Designing a nanobody against ribosomal protein S6

This site on ribosomal protein S6 from Glaucocystis poses a problem of mixed chemistry. It consists mostly of beta strands on which hydrophobic side chains lie beside glutamates, arginines and lysines, so a binder has to cover greasy surface without stranding a charge away from water. All structures and binding outcomes here are computed, and none comes from measurement.

Target sequence: MSITTLKKLQNLNDYETVYILKPDLTASSIMEDIQKYQSLLLEKGADKFIIQNRGKCELVNPVNKFTYGVYVQMNYKAEGKIISLLEKALRLNENVLRFLTIKK

Starting nanobody: QVQLVETGGGLVQAGGSLRLSCATSGFTSSLLSRGWYRQAPGKERELVASISSGGSTNYADSVKGRFTISRDNAKNTISLEMNSLKPDDTAVYYCNIYHELLGVFTNWGQGTQVTVSS

Backbone model:
């Protein structure tokens, strides 16, 4: 690991990712998914996490006939190239109905 | 689980005024609209007034000029000032937060009853 890699990590952007989970998941399954995404980002140099489970929310346009989901918000600092890895993982997870990442 | 609590409802004569209030603390996303909705018996819940994340307001045609929505960012509250109330305004009023891009509402609370007598 070089000084150049450490300098690169100092150029972090502020991100907000919201993902909506299936409404019928157990509390432990929700925690496992939250921990999975936090760990993925931590391993890639992200920091300053604020993660909030906001509880159930109503989807205006249902996804796969789900009209509700569990709203999870994650605010963090990361390099932009890591976002594609996070969003690929979110897309592959059957528990995730919808997600959105915003650069702040 | 975060729950929004509405206050300020009651019984009022037609032509009267009420002020509704709702605490929205704990919601920090940059893409949130905040709003007031109402539901009369046997009808669908409808938007009454909203403030977008950028501060723009929107009102249902039936309340324009009579109702005013406001936001206090320091206290994380939104309010609905209702003037010139009509019996048709009778409903349960709810506040809610809407994510502008994801298209989701937060959990609905119990609401506050507004009853306008003729």
């Amino acid at each position: 690991m070089s000084i150049t890699t450490l300098k690169k990590l100092q150029n972090l952007n502020d991100y907000e990712t919201v993902y909506i989970l299936k409404p019928d998941l157990t509390a432990s399954s929700i925690m496992e998914d939250i921990q999975k995404y936090q760990s993925l980002l931590l391993e890639k140099g992200a920091d300053k996490f604020i993660i909030q489970n906001r509880g159930k929310c109503e989807l205006v346009n249902p996804v796969n006939k789900f009209t509700y989901g569990v709203y999870v918000q994650m605010n963090y600092k990361a390099e932009g190239k890591i976002i594609s890895l996070l969003e690929k993982a979110l897309r592959l997870n059957e528990n995730v109905l919808r997600f959105l990442t915003i650069k702040k | 689980q975060v729950q929004l609590v509405e206050t300020g409802g009651g019984l009022v004569q037609a032509g009267g005024s009420l002020r509704l209030s709702c605490a929205t603390s704990g919601f920090t996303s940059s893409l949130l609209s905040r709003g007031w909705y109402r539901q009369a018996p046997g009808k669908e819940r409808e938007l009454v007034a909203s403030i977008s994340s950028g501060g723009s307001t929107n009102y249902a045609d039936s309340v324009k000029g009579r109702f005013t929505i406001s936001r206090d960012n320091a206290k994380n509250t939104i309010s609905l000032e209702m003037n010139s109330l009509k019996p048709d305004d009778t409903a349960v009023y709810y506040c809610n937060i809407y994510h502008e891009l994801l298209g989701v509402f937060t959990n609905w609370g119990q609401g506050t009853q507004v009853t306008v007598s003729s």

Numbering runs sequentially along each chain, with no antibody scheme. Residues belong to the binder unless marked as the target's. Each design is made from, and compared with, the best so far, called the parent sequence.

L31->H/F105->H changes a CDR1 leucine resting on target I102 and a CDR3 phenylalanine that lies against target V60 and pairs backbones with target E58. The variant is predicted to bind more avidly and becomes the parent sequence. H31 keeps its packing, while H105 keeps the backbone bond but leaves target V60. That hydrophobic contact seems dispensable, though neither edit can be credited alone.

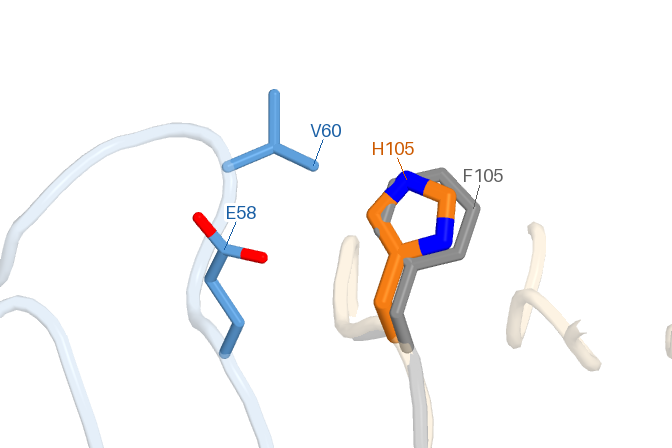
F105->H beside target E58 and V60, with the old side chain gray, the new one orange and target residues blue. Throughout, dashed lines are the polar contacts of just the one model drawn; some don't hold up in repeat predictions, and the text doesn't count them.

T28->P replaces a CDR1 threonine that grazes target E16, R54, Q73 and K104. It would seem to leave predicted affinity about where it was, and the parent sequence stays. Proline settles against target E16 and Q73, and G103 gains a backbone hydrogen bond to target R98, without evident benefit.

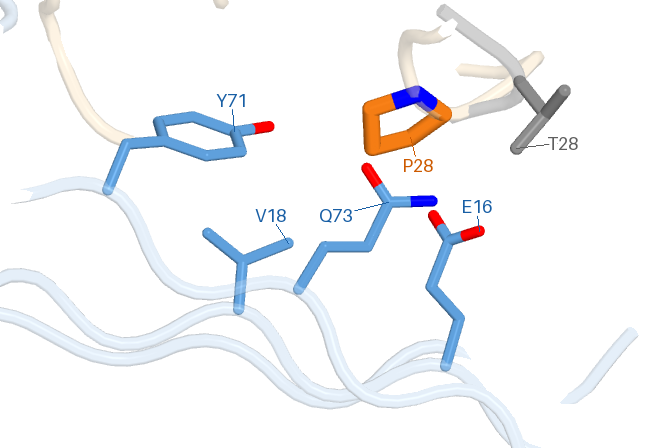
T28->P near target E16 and Q73, with the old binder laid onto the new pose.

T28->E/S29->Y changes that threonine and the serine that hydrogen-bonds to target E16. The predicted affinity trails that of the parent sequence. Y29 lies against target E16, Q73 and K104 and hydrogen-bonds to that glutamine, but E28 finds no steady partner and H99 leaves target Y71. The bulk or charge may suit this loop poorly.

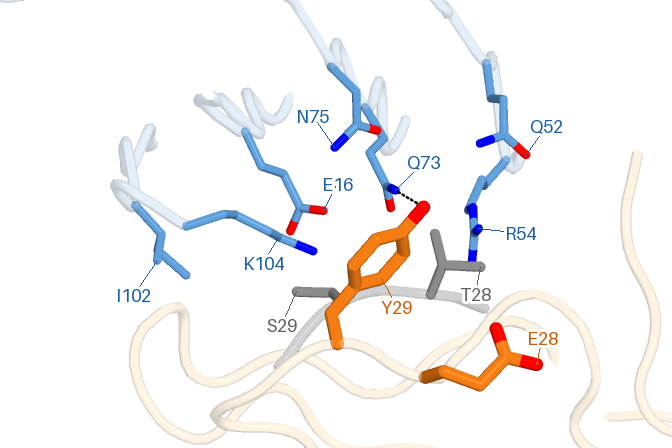
T28->E/S29->Y near target E16, R54, Q73 and K104.

H99->R/H105->F replaces CDR3 histidines that touch target Y71 and the backbone of target E58, respectively. In the model, the nanobody ends up binding worse. R99 forms a salt bridge with target E16 and a hydrogen bond to target Y71, while F105 regains target V60. Burying charge may cost more than these contacts repay, but either edit could be responsible.

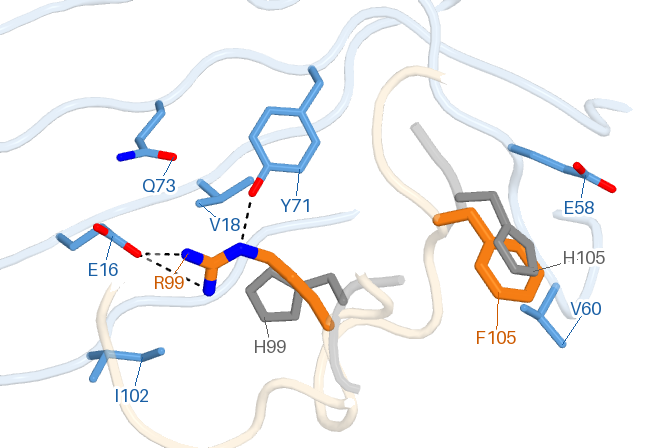
H99->R/H105->F with target E16, E58, V60 and Y71.

Y98->R/N107->V alters a CDR3 tyrosine resting on target V60 and an asparagine that touches target K56 and bonds to its backbone. Carrying both, the binder is expected to attach more firmly, and this becomes the parent sequence. Binder R98 only brushes target V60, whereas V107 nestles against target K56, C57 and Y68. Framework V2 and CDR1 T28 gain hydrogen bonds to target R54, while W108 loses its bond to target E58. A compact nonpolar side chain may seat this edge better.

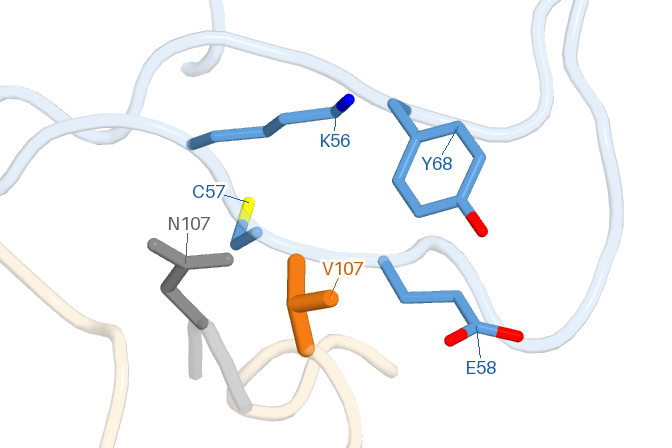
N107->V with target K56, C57, E58 and Y68.

S29->F/S30->G removes the serine bonded to target E16 and its neighbor, which skims target E16, I102 and K104. The computed call on binding is unfavorable. F29 leans on target E16 without a hydrogen bond, G30 has no steady contact, and T28 loses its bond to target R54. A phenyl ring is probably a poor neighbor for a carboxylate.

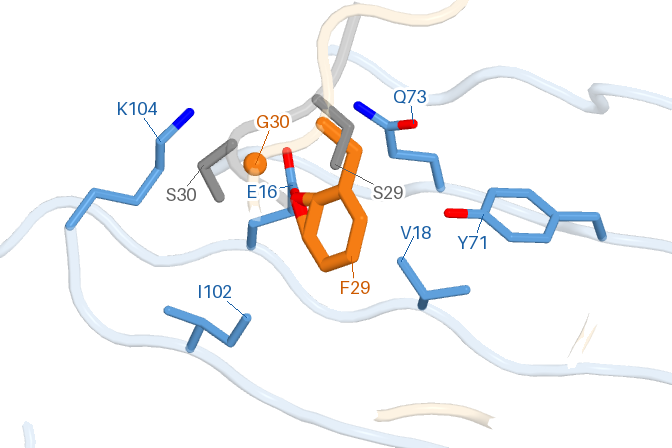
S29->F/S30->G near target E16, I102 and K104.

F27->W/L102->K changes a CDR1 ring lying on target R54 and a CDR3 leucine set among target V18, I20, R98, F99 and L100. The variant is predicted to bind far less avidly than the parent sequence. No reliable pose emerges. A charge in that largely hydrophobic patch is a plausible cause, though the larger ring may contribute.

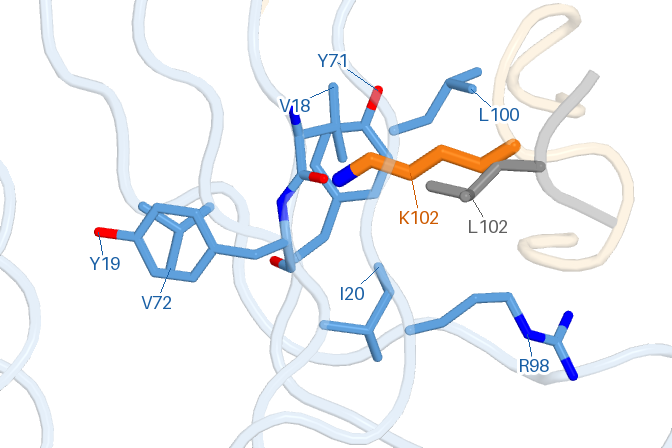
L102->K near target V18, I20, R98 and L100, with the variant laid onto the earlier pose.

H31->N/V107->W edits the histidine on target I102 and the valine on target K56, C57 and Y68. It would seem to leave predicted affinity much lower. N31 keeps its contact, but W107 moves to target R54 and Y71, and V2 loses its backbone bond to target R54. Tryptophan may be too large for the valine's place.

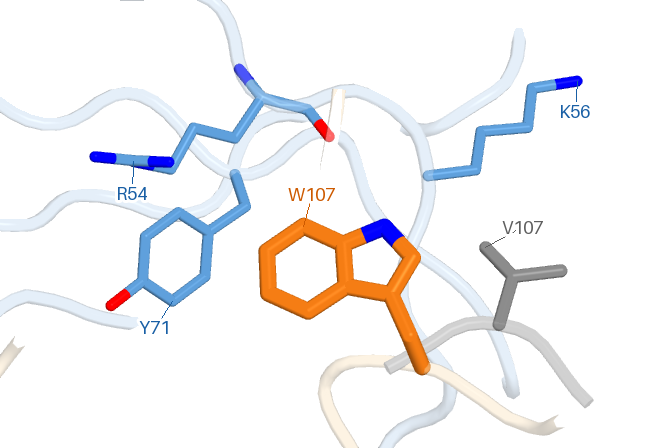
V107->W with target R54, K56 and Y71, the old binder laid onto the new pose.

S30->D/L102->F changes the lightly engaged serine and the leucine in the hydrophobic patch. The computed affinity falls short of the parent sequence's. D30 forms a salt bridge with target K104 and F102 additionally reaches target Y71, but L101 comes off target L100. The ring may displace its neighbor, and exposed salt bridges often contribute little.

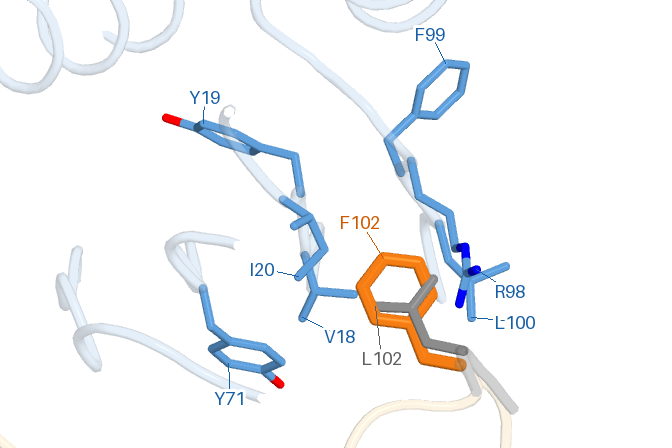
L102->F among target V18, I20, Y71, F99 and L100.

S30->A/V104->L alters the same serine and a CDR3 valine seated against target I20, C57, L59 and Y71. Here the nanobody ends up binding worse in the prediction. A30 grazes target E16, L104 keeps the valine's partners, and T28 loses its bond to target R54. The longer side chain may nudge the binder out of position.

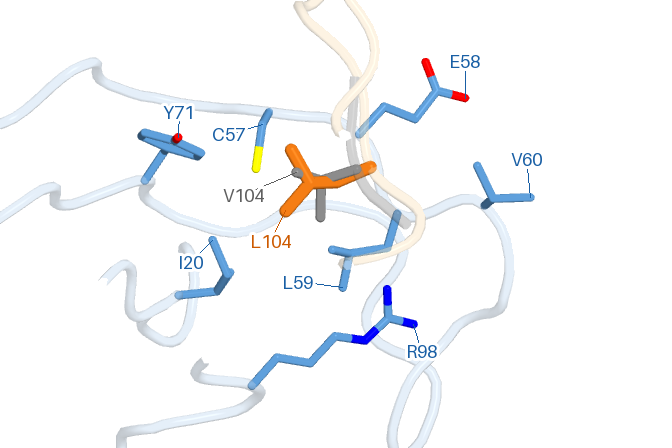
V104->L among target I20, C57, L59 and Y71.

R34->K swaps a CDR1 arginine that has no lasting target contact. Carrying it, the binder is expected to attach about as firmly, and the parent sequence is retained. Lysine also stays clear of the target and preserves the charge, which probably explains the indifference.

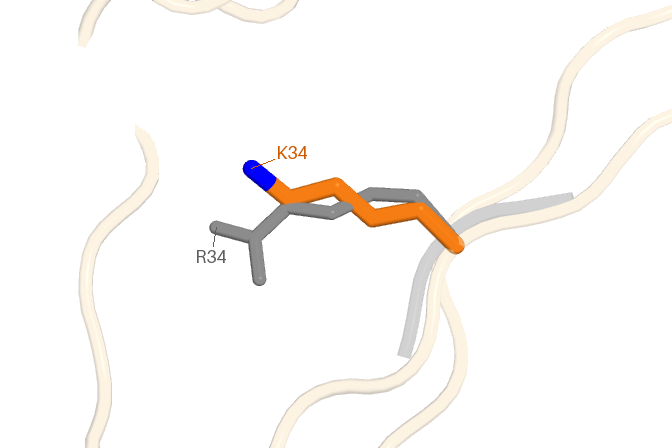
R34->K, with no target residue close enough to draw.

S29->N/V104->L replaces the serine bonded to target E16 and again the valine on target I20, C57, L59 and Y71. The modelled verdict on binding is strongly unfavorable. L104 keeps those partners, N29 finds none, and T28 again lets go of target R54. Since the earlier L104 design suffers less, asparagine probably adds its own penalty.

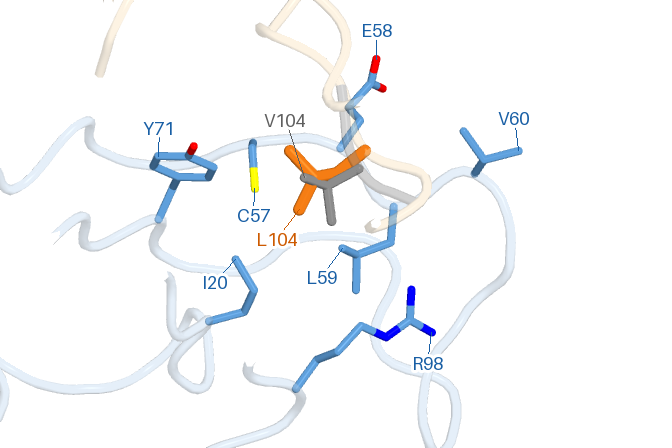
V104->L beside target I20, C57, L59 and Y71.

F27->L/S29->G removes the ring on target R54 and the hydroxyl near target E16. This variant is predicted to bind less avidly than the parent sequence. L27 scarcely reaches target R54, and V2 loses its backbone bond there. G29 makes only glancing contacts, while S30 gains a backbone hydrogen bond to target E16. Leucine may lack the flat face that suits an arginine, though this design alone cannot separate the edits.

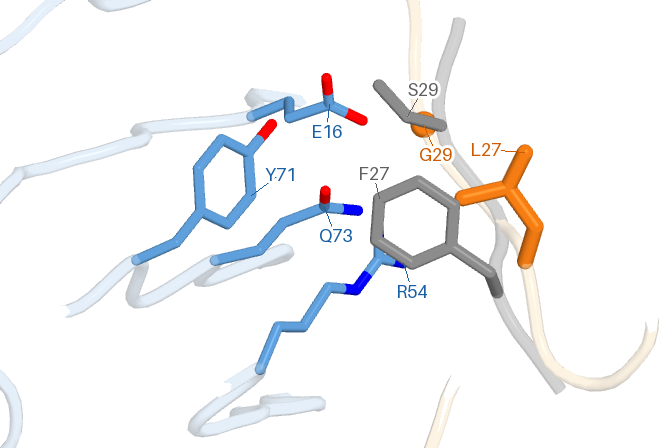
F27->L/S29->G with target E16, R54, Y71 and Q73.

F27->S/S29->P changes the same partners of target R54 and E16. It would seem that computed affinity is left far lower. The model finds no trustworthy pose, so contacts offer no explanation. Losing the ring and constraining the backbone could both disturb CDR1.

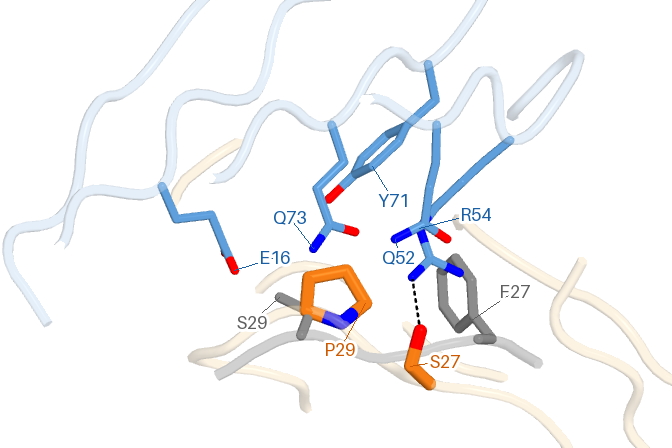
F27->S/S29->P near target E16, R54, Y71 and Q73.

V107->N reverts only the valine on target K56, C57 and Y68. The predicted affinity trails that of the parent sequence. N107 merely brushes target R54, V2 and T28 lose their bonds to that arginine, and V104 leaves target I20. This isolates a benefit of valine, which appears to support contacts well beyond its own.

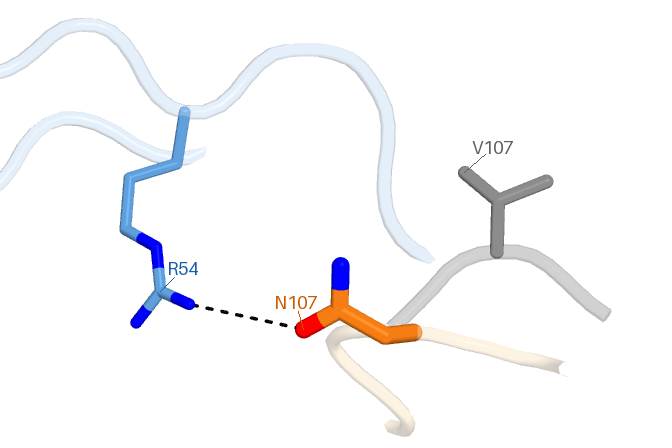
V107->N near target R54, with the old binder laid onto the new pose.

G26->E/S29->K replaces a CDR1 glycine skimming target Q52 and R54 and the serine bonded to target E16. The nanobody ends up binding far worse in the model. Although the new charges look complementary to the target's, no dependable pose results. The loop may lack room for long side chains.

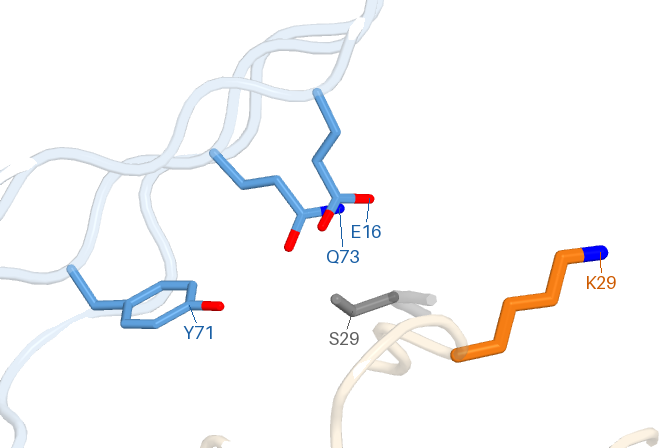
S29->K near target E16, Y71 and Q73, with the variant laid onto the earlier pose.

H105->F/V107->N reverts the histidine on target E58 and the valine on target K56, C57 and Y68. With both, the binder is expected to attach much less firmly. F105 keeps the backbone bond and touches target V60, N107 hardly meets target K56, and V2 loses its bond to target R54. The drop exceeds that for V107->N alone, suggesting that histidine suits position 105 better, perhaps as a polar neighbor for the glutamate.

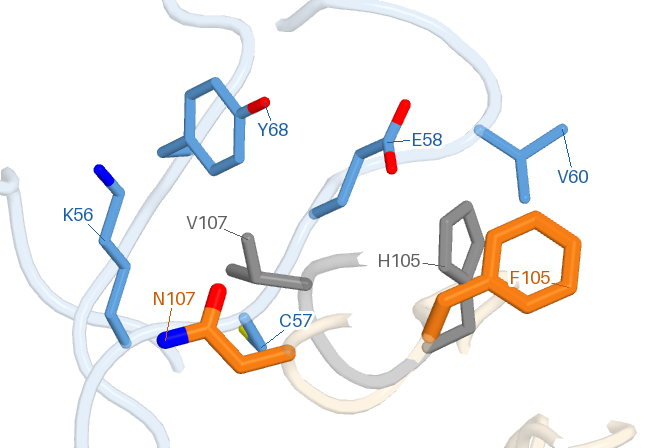
H105->F/V107->N with target K56, C57, E58, V60 and Y68.

S29->G alone removes the side chain of the serine bonded to target E16. The computed call on binding is strongly favorable, and this becomes the parent sequence. G29 only grazes target E16 and Q73, but S30 gains a backbone hydrogen bond to target E16 and rests on target I102. F27 reaches target Y71 as H99 leaves it. Glycine probably lets CDR1 settle closer, and its success points to F27->L as the liability in their earlier pairing.

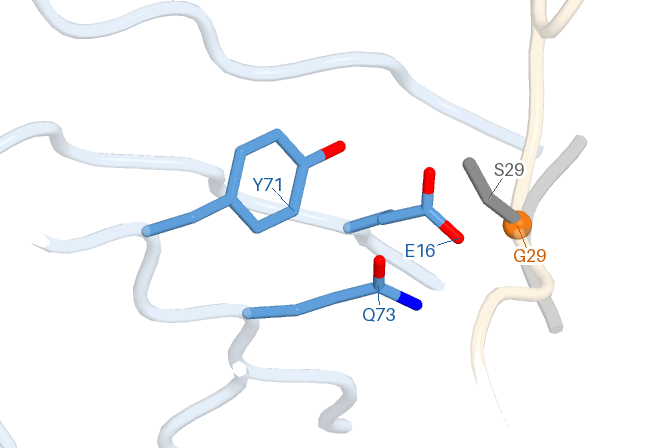
S29->G with target E16, Y71 and Q73.

L101->D/G103->H changes a CDR3 leucine on target L100 and a glycine whose backbone bonds to target V60 and R98. The variant is predicted to bind far less avidly than the parent sequence. In a different pose, D101 forms a salt bridge with target R98 and bonds to the backbone of target N61, while H103 holds nothing steadily. The new polar contacts apparently cannot replace the lost packing and backbone pairing.

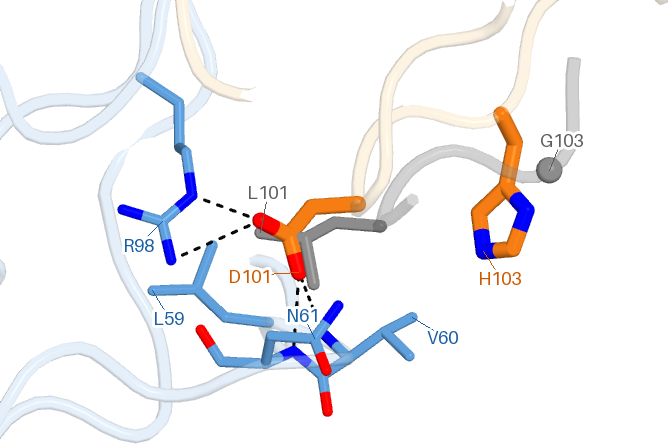
L101->D/G103->H with target L59, V60, N61 and R98, the old binder laid onto the new pose.

The best design overall carries S29->G/L31->H/Y98->R/F105->H/N107->V. It is predicted to bind far better than the starting nanobody, with a confidently modelled interface.

Final sequence: QVQLVETGGGLVQAGGSLRLSCATSGFTGSHLSRGWYRQAPGKERELVASISSGGSTNYADSVKGRFTISRDNAKNTISLEMNSLKPDDTAVYYCNIRHELLGVHTVWGQGTQVTVSS

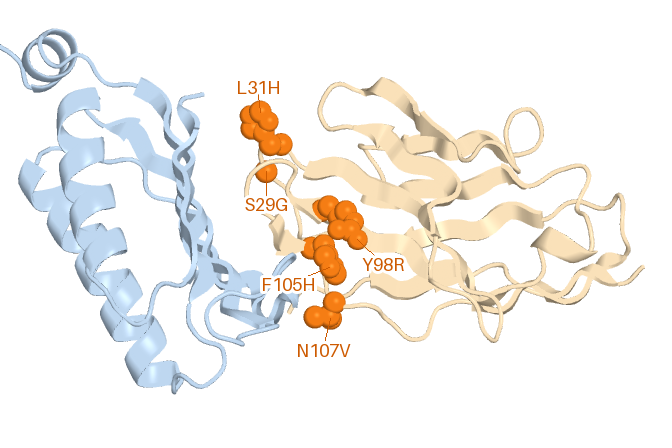
The final complex, with the target pale blue, the binder pale orange and side chains that differ from the start as orange spheres.

The predictions favor a CDR3 that pairs its backbone with target V60 and E58 through G103 and H105, surrounded by aliphatic side chains of modest size. L101 covers target L100, L102 covers target V18, F99 and L100, V104 fits target I20, C57, L59 and Y71, and V107 fits target K56, C57 and Y68. In CDR1 they favor phenylalanine at 27 against target R54 and Y71, and glycine at 29, with the T28 backbone bonding to target R54 and Q73, the S30 backbone to target E16, and H31 resting on target I102.

The evidence is clearest at binder positions 27, 29, 105 and 107. Paired edits also argue against bulk at 29, larger residues at 102, 103, 104 or 107, and charge at 101 or 102. No design that adds a salt bridge improves predicted binding, so close fit and backbone hydrogen bonds look more valuable here than matching the target's charges.